Client: One aspartate on my target's helical face pairs with two arginines of my nanobody at once. The target is a nodulation protein from Hyphomicrobiales, possibly just one domain.

Target sequence: MGEDANAAIRRFPDRSRAISDLFARDEGFRDMCTDFATAEAELQRWRASEDPRRERRIDEYLVLVEDLAVEIANTLDATSFAPFSK

Starting nanobody: QGQLVESGGGLVQPGGSLRLSCADAGDGFFLYPMAWYRQAPGKERELVARIRYFGTTYYADFVKGRFTISRDNAKSTLYLQMNSLKPEDTAMYYCARSNRAARGGGSLYWGQGTRVTVSA

Predicted structure:
Amino acid sequence: MGEDANAAIRRFPDRSRAISDLFARDEGFRDMCTDFATAEAELQRWRASEDPRRERRIDEYLVLVEDLAVEIANTLDATSFAPFSK
Amino acid sequence: QGQLVESGGGLVQPGGSLRLSCADAGDGFFLYPMAWYRQAPGKERELVARIRYFGTTYYADFVKGRFTISRDNAKSTLYLQMNSLKPEDTAMYYCARSNRAARGGGSLYWGQGTRVTVSA
């Protein structure tokens, strides 16, 4: 359960408490963290691959990993400034 | 740059089923969350179902288990299986993908739609 948030916590270690709190109560945030962990795992899998598409997939997954990191950070920032908003 | 092309709409009786498809001709289909929206005459476009990169789904409350969104990343195709159709489901159905917040801030890219008519 906490493993799905671990990738996000590793990326944003100074925000570990905020990540854990939001992960516990927000389904959309859990989905972001799960997708982030999956994207990082896919990136590592492609880095180790001998598939001819390897370089293209690495580039694509790097974009996805960064986009998910920004999505997570933006969600954390929005929650911190508006504790009673949605 | 890919285009989204919906198909599978048509005229169907109440209680019937349809399977909508949305083909994306571009590369990188798996890089986008995808959705189905619908718009009935005189109404605003509304979310029907959403699917994230790796298959996590969300459904609007009115779906009530009757529709199933799915994606086939190998075929760059999004699906909506529609069962137990009601006259209230009559609408133009649109495939959509979003730009990412890091790259473009929440914009949706739309297909041209496919018509679904549920009528006796």
């Amino acid at each position: 359960m906490g493993e799905d948030a671990n990738a996000a916590i590793r990326r944003f270690p100074d925000r570990s408490r905020a990540i854990s709190d939001l992960f516990a109560r927000d389904e959309g945030f859990r989905d972001m963290c799960t997708d982030f962990a999956t994207a990082e795992a896919e990136l590592q899998r492609w880095r180790a691959s001998e598939d001819p598409r390897r370089e293209r997939r690495i580039d694509e997954y790097l974009v996805l990993v960064e986009d998910l990191a920004v999505e997570i950070a933006n969600t954390l920032d929005a929650t911190s400034f508006a504790p009673f908003s949605k | 740059q890919g285009q989204l092309v919906e198909s599978g709409g048509g005229l169907v009786q109440p209680g019937g089923s349809l399977r909508l498809s949305c083909a994306d001709a571009g590369d990188g289909f798996f890089l986008y969350p995808m959705a189905w929206y619908r718009q009935a005459p005189g109404k605003e476009r509304e979310l029907v179902a959403r699917i994230r990169y790796f298959g996590t789904t969300y459904y609007a409350d009115f779906v009530k288990g009757r529709f199933t969104i799915s994606r086939d990343n190998a075929k760059s195709t999004l699906y909506l299986q529609m069962n137990s159709l009601k006259p209230e489901d009559t609408a133009m159905y649109y495939c959509a993908r979003s730009n990412r917040a890091a790259r473009g801030g929440g914009s949706l890219y739309w297909g041209q739609g496919t018509r679904v008519t549920v009528s006796a």

Consultant: That is target Asp67, numbering each chain sequentially rather than by an antibody scheme. None of these binders has been made or assayed; all structures and binding effects are predictions. Each candidate mutates the baseline, the best binder so far, and is compared with it.

Client: In CDR3, Arg100 lies against target Asp67 and forms a salt bridge. What does Arg100→Tyr do?

Consultant: It is predicted to weaken binding greatly. No reliable pose emerges, so a poor fit for the bulky ring is only a guess.

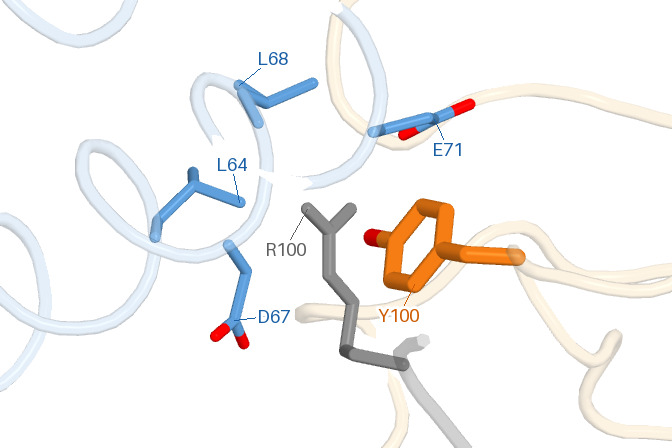
Arg100→Tyr on the earlier pose, with the old side chain gray, the new one orange, and target Leu64, Asp67, Leu68 and Glu71 blue. The close-ups each come from a single predicted structure, whose polar contacts are dashed; the text counts only contacts that most of the models share.

Client: And Asn99→Arg/Arg100→Pro? Asn99 has no lasting target contact, while Arg100 has that bridge.

Consultant: Predicted binding is improved, and this becomes the baseline. Pro100 rests on target Asp67 without a bridge, and Arg99 finds no stable partner. The pair may favor a useful loop shape, but neither earns the credit alone.

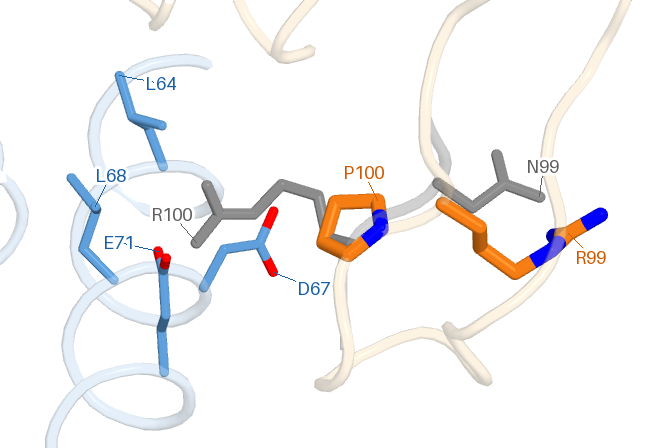
Asn99→Arg/Arg100→Pro with target Leu64, Asp67, Leu68 and Glu71.

Client: Gly104 makes no consistent contact with the target. How does Gly104→Ser fare?

Consultant: The candidate is predicted to bind worse. Serine makes none either, so contacts don't explain it; perhaps the loop needs glycine's backbone freedom.

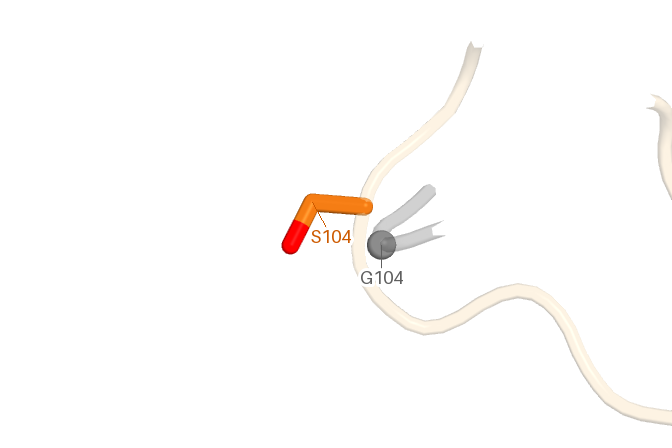
Gly104→Ser, with no target residue near enough to draw.

Client: Pro100 touches target Asp67, and Ala102 touches target Asp67 and Val70. What about Pro100→Lys/Ala102→Ile?

Consultant: Predicted binding is reduced. Lys100 bridges to target Asp67, but binder Arg103 loses its own bridge, and Ile102 merely grazes target Asn74. The loop seems to trade one charge pair for another while losing its close fit.

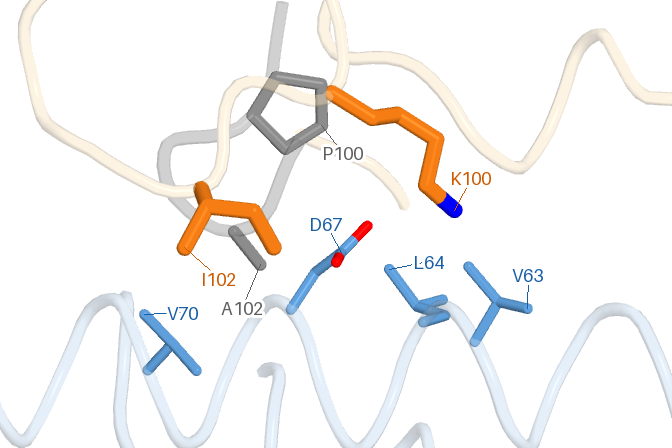
Pro100→Lys/Ala102→Ile with target Val63, Leu64, Asp67 and Val70.

Client: Consider Pro100→Asp/Ala101→Thr. The proline sits on target Asp67, and the alanine brushes target Asn74.

Consultant: That is predicted to be very damaging. Asp100 has no stable contact, Thr101 skims target Glu71, and binder Ala102 leaves target Asp67. Repulsion between the aspartates plausibly pushes the loop away.

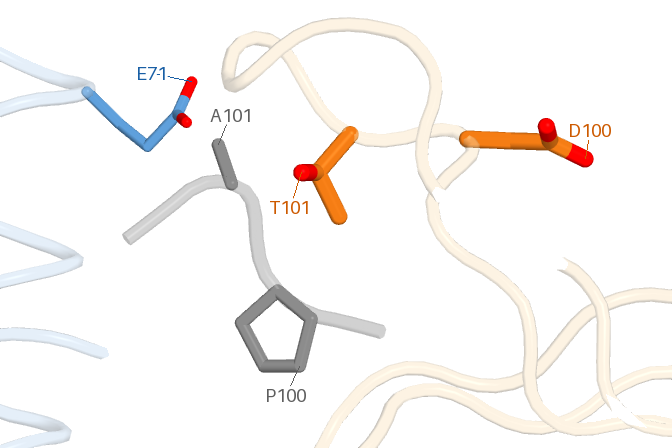
Pro100→Asp/Ala101→Thr near target Glu71, with the old binder overlaid on the new pose.

Client: What of Ala102→Tyr, where alanine nestles against target Asp67 and Val70?

Consultant: Predicted binding is sharply reduced. Tyrosine keeps both contacts and adds a hydrogen bond to target Asp67, so the contacts offer no explanation. Accommodating the ring may strain the loop.

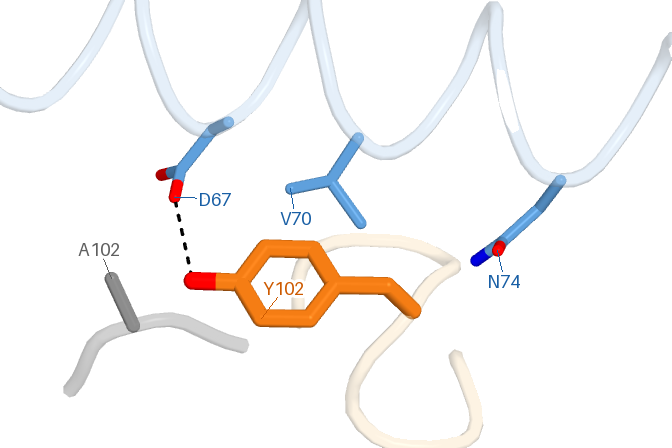
Ala102→Tyr near target Asp67, Val70 and Asn74, with the old binder overlaid on the new pose.

Client: In CDR2, Tyr53 covers target Leu64 and Leu68. Does Tyr53→Asn matter?

Consultant: It is predicted to be tolerated, though the baseline keeps tyrosine. Asparagine only just reaches target Leu64, suggesting that the ring's packing is dispensable when its neighbors are intact.

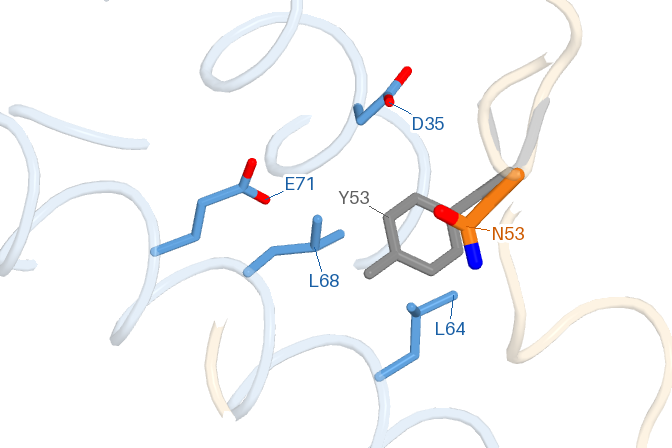
Tyr53→Asn with target Asp35, Leu64, Leu68 and Glu71.

Client: Phe54 sits among target Asp35, Thr38, Ala39, Tyr61 and Leu64, while binder Tyr58 has no regular partner. How is Phe54→His/Tyr58→Lys?

Consultant: It is predicted to bind far worse, and its placement is uncertain. Polar histidine may suit that largely hydrophobic patch poorly, although the lysine could contribute.

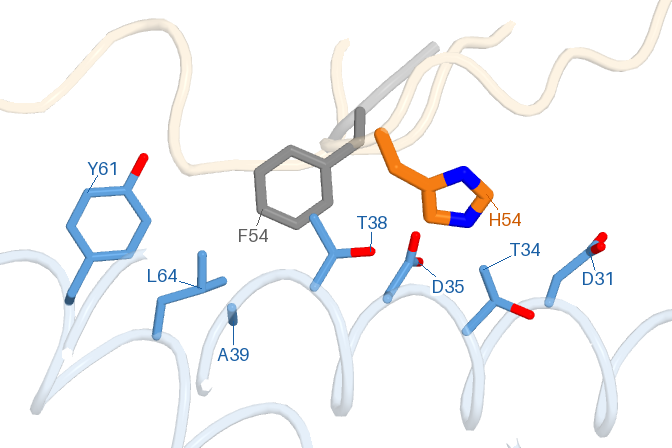
Phe54→His with target residues including Asp35, Thr38, Ala39, Tyr61 and Leu64.

Client: And Phe30→Leu/Tyr53→Asp? Phe30, in CDR1, meets target Glu60, Tyr61 and Leu64; binder Tyr53 meets the target's Leu64 and Leu68.

Consultant: Together they are predicted to weaken binding severely. Leu30 holds no contact, Asp53 grazes target Asp35 and Leu64, and binder Leu31 leaves target Glu60. Lost packing and an added acid on an acidic surface are both plausible causes.

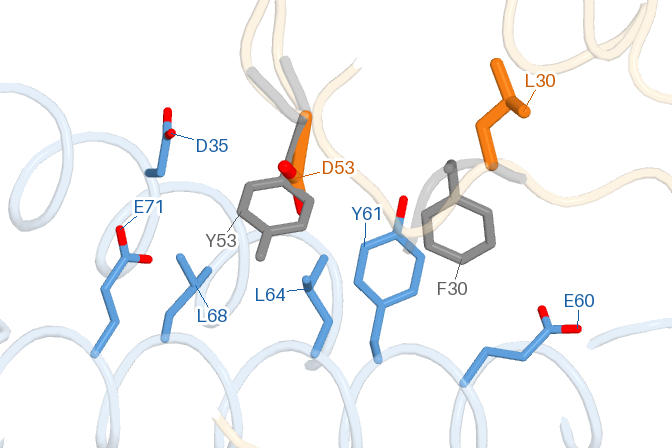
Phe30→Leu/Tyr53→Asp with target Asp35, Glu60, Tyr61, Leu64, Leu68 and Glu71.

Client: Arg52, in CDR2, leans on target Met32 and bridges to target Asp35 and Glu71. What happens with Arg52→Tyr?

Consultant: Predicted binding is greatly reduced. Tyrosine scarcely reaches target Asp35, and a new backbone hydrogen bond between binder Ala101 and target Glu71 doesn't compensate. Arginine's positive charge, linking the two acids, is probably what is missed.

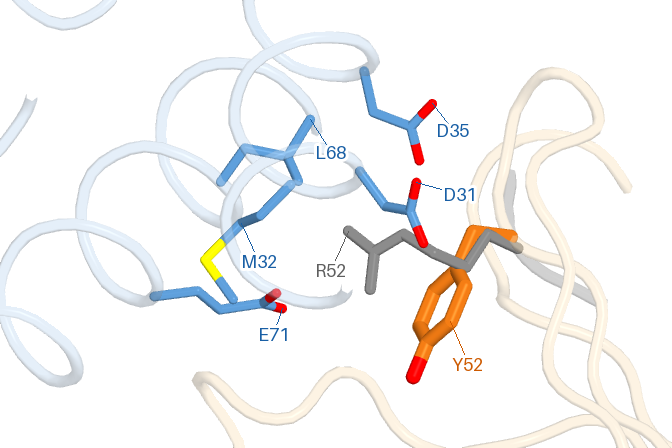
Arg52→Tyr with target Asp31, Met32, Asp35, Leu68 and Glu71.

Client: In the same loop, Thr56 rests on target Asp31. What about Thr56→Ala?

Consultant: It is predicted to strengthen binding and joins the baseline. Alanine keeps that contact, while binder Phe54 loses touch with target Tyr61. Neither explains the gain, though a smaller side chain may settle more easily here.

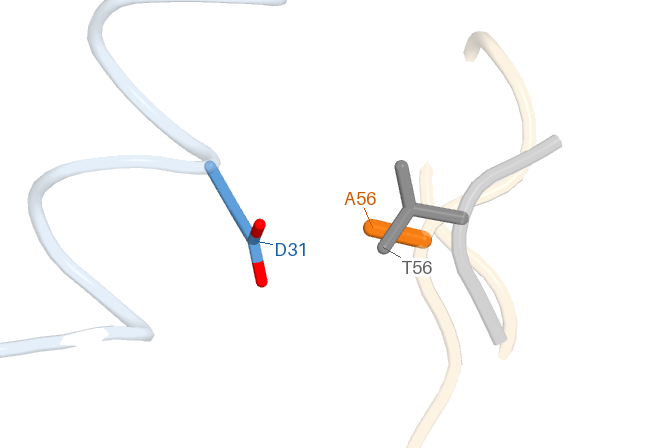
Thr56→Ala beside target Asp31.

Client: Phe30 now touches target Glu60 and Tyr61, and Phe54 touches target Asp35, Thr38, Ala39 and Leu64. How does Phe30→Asn/Phe54→Val compare?

Consultant: It is predicted to bind much worse. Asn30 only brushes target Tyr61. Val54 meets target Thr34, Asp35 and Thr38, with a backbone hydrogen bond to that aspartate, but misses target Ala39 and Leu64. Binder Leu31, Arg52 and Tyr53 gain contacts that apparently cannot replace the rings.

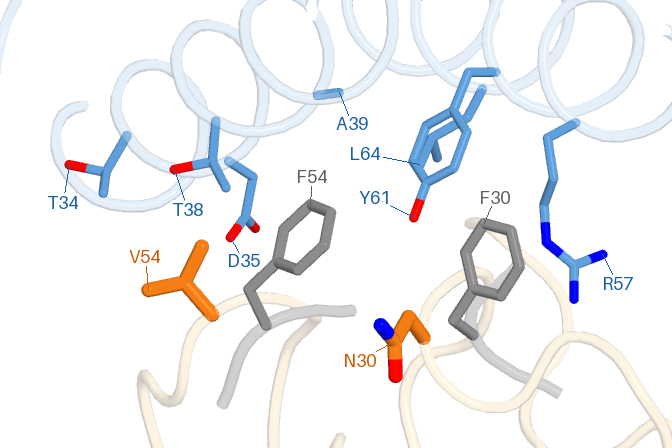
Phe30→Asn/Phe54→Val with target residues including Thr34, Asp35, Thr38 and Tyr61.

Client: From those same ring contacts, what does Phe30→Pro/Phe54→Arg give?

Consultant: The pair is predicted to be highly damaging. The pose shifts: Pro30 skims target Tyr61, while Arg54 lies on target Thr34 and hydrogen-bonds to target Thr38. CDR1 finds new contacts, but binder Tyr53 loses both target leucines. The rings may help hold the binder in register.

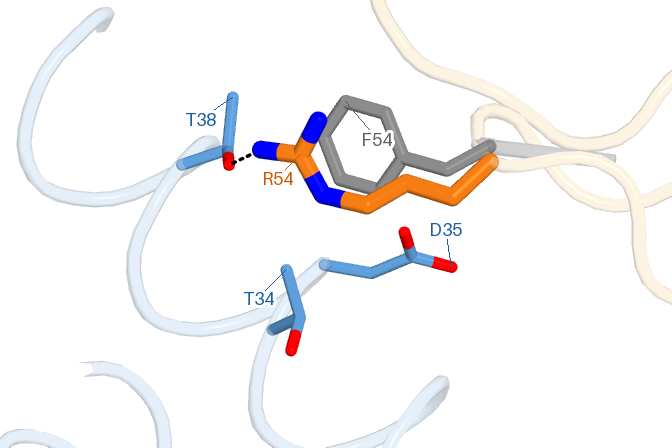
Phe54→Arg near target Thr34, Asp35 and Thr38, with the old binder overlaid on the new pose.

Client: Take Leu31→Lys/Tyr53→Leu. Leu31 contacts target Glu60, and Tyr53 spans target Leu64 and Leu68.

Consultant: Predicted binding is much reduced. Lys31 touches target Glu60 without forming a salt bridge, and Leu53 retains only target Leu64. Since asparagine is tolerated at 53, suspicion falls on the lysine, but neither mutation is isolated.

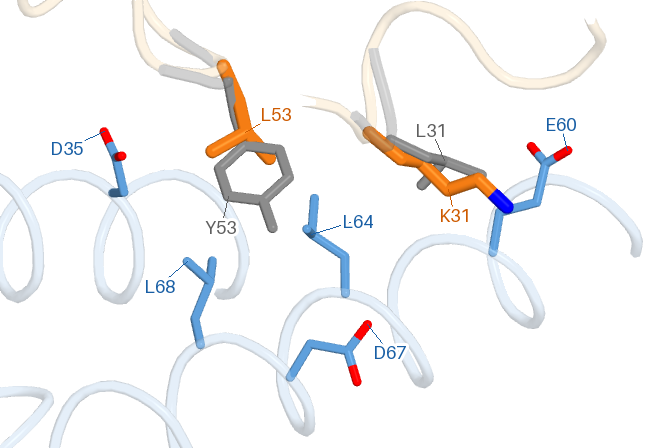
Leu31→Lys/Tyr53→Leu with target Asp35, Glu60, Leu64, Asp67 and Leu68.

Client: What about Arg52→Asn/Phe54→Met, replacing the bridges to target Asp35 and Glu71 and the ring beside target Ala39 and Leu64?

Consultant: This candidate is predicted to bind far worse, with no dependable pose. Losing the arginine's charge would fit the Arg52→Tyr result, leaving methionine's share unknown.

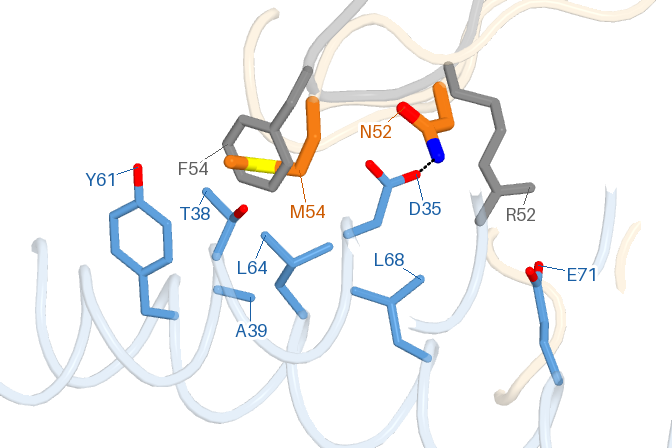
Arg52→Asn/Phe54→Met with target residues including Asp35, Ala39, Leu64 and Glu71.

Client: Pro100 still rests on target Asp67. What if Pro100→Arg restores the original residue?

Consultant: Predicted binding is essentially unchanged, so proline stays. Arginine bridges to target Asp67 and touches target Leu64, which binder Phe54 releases; binder Phe30 swaps target Glu60 for Arg57. These exchanges may cancel. The tie also hints that binder Arg99 contributes to the earlier gain.

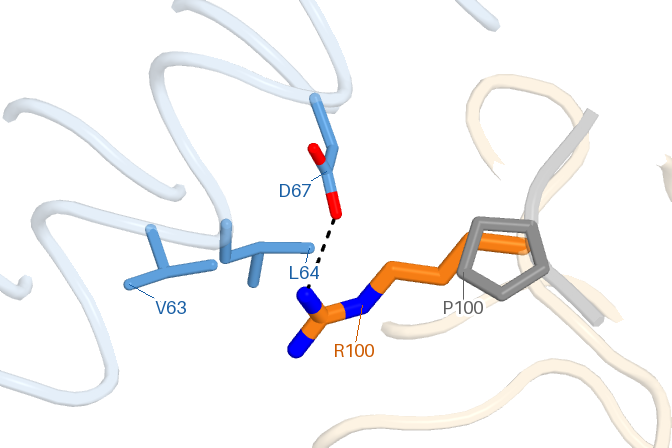
Pro100→Arg with target Val63, Leu64 and Asp67.

Client: And Phe30→Ile, where the ring lies on target Glu60 and Tyr61?

Consultant: The mutation is predicted to be tolerated, but isn't carried forward. Isoleucine keeps both contacts, while binder Leu31 gains target Val63 and binder Phe54 regains target Tyr61. Aromaticity seems unnecessary at 30 if the packing survives.

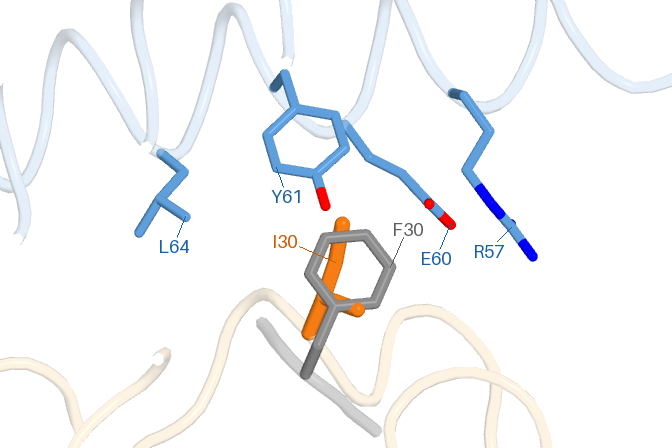
Phe30→Ile with target Arg57, Glu60, Tyr61 and Leu64.

Client: How about Phe54→Ser/Ala56→Arg? Phe54 occupies its patch around target Ala39 and Leu64, and Ala56 touches target Asp31.

Consultant: It is predicted to weaken binding greatly. In a shifted pose, Ser54 hydrogen-bonds to target Asp35, and Arg56 bridges to target Glu27 and Asp31. Binder Phe30, Arg52 and Tyr53 each lose some packing, which the new polar contacts seemingly cannot repay.

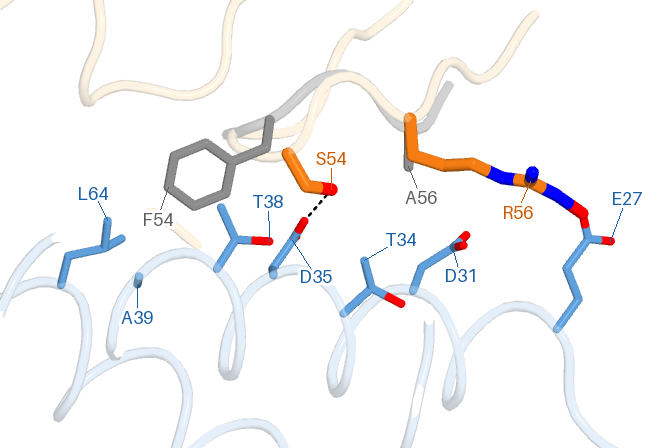
Phe54→Ser/Ala56→Arg with target residues including Glu27, Asp31, Asp35 and Leu64.

Client: In CDR3, Arg103 forms a salt bridge with target Asp67. What does Arg103→Ala do?

Consultant: Predicted binding is reduced. Alanine makes no lasting contact, so the missing charge pair is the likely cause.

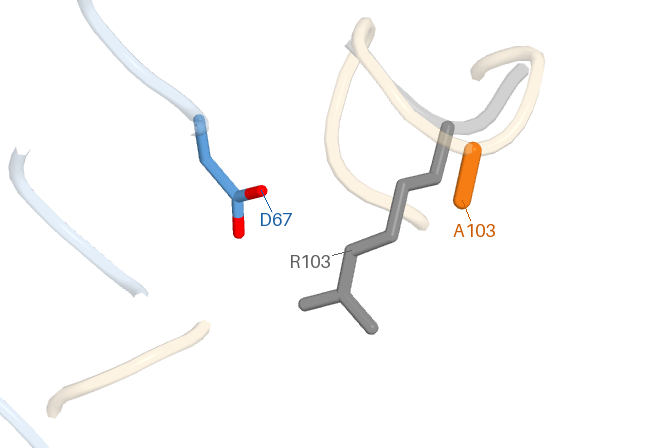
Arg103→Ala beside target Asp67.

Client: Which design comes out best overall?

Consultant: The one carrying Thr56→Ala/Asn99→Arg/Arg100→Pro. It is predicted to bind far better than the start, with a confidently modelled interface.

Final nanobody: QGQLVESGGGLVQPGGSLRLSCADAGDGFFLYPMAWYRQAPGKERELVARIRYFGATYYADFVKGRFTISRDNAKSTLYLQMNSLKPEDTAMYYCARSRPAARGGGSLYWGQGTRVTVSA

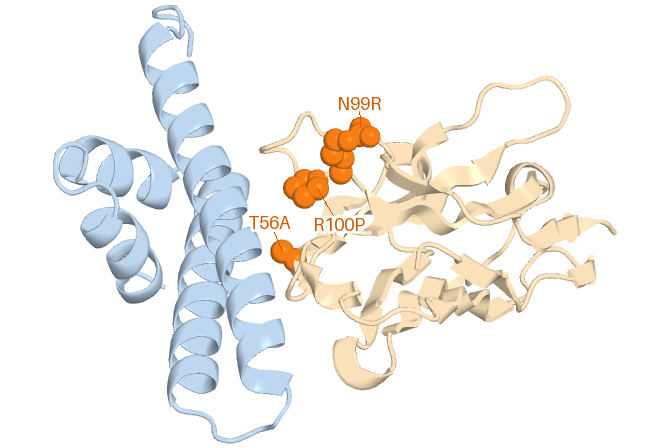
The final complex, target pale blue and binder pale orange, with side chains that differ from the start as orange spheres.

Client: So what does this target want from a binder?

Consultant: The predictions favor well-placed positive charges around hydrophobic packing. Binder Arg52 pairs with target Asp35 and Glu71, and binder Arg103 with target Asp67. Phenylalanine appears preferred at binder position 54, against target Thr38, Ala39 and Leu64, though every replacement comes with another mutation. Phenylalanine or isoleucine suits position 30, against target Glu60 and Tyr61, while position 53 accepts tyrosine or asparagine.

Elsewhere on the binder, they favor small residues, with alanine at 56 and 102 and glycine at 104, and Arg99 alongside either proline or arginine at 100. They argue against bulk at 102, tyrosine at 100, acids facing this acidic surface, and trading hydrophobic packing for extra polar contacts.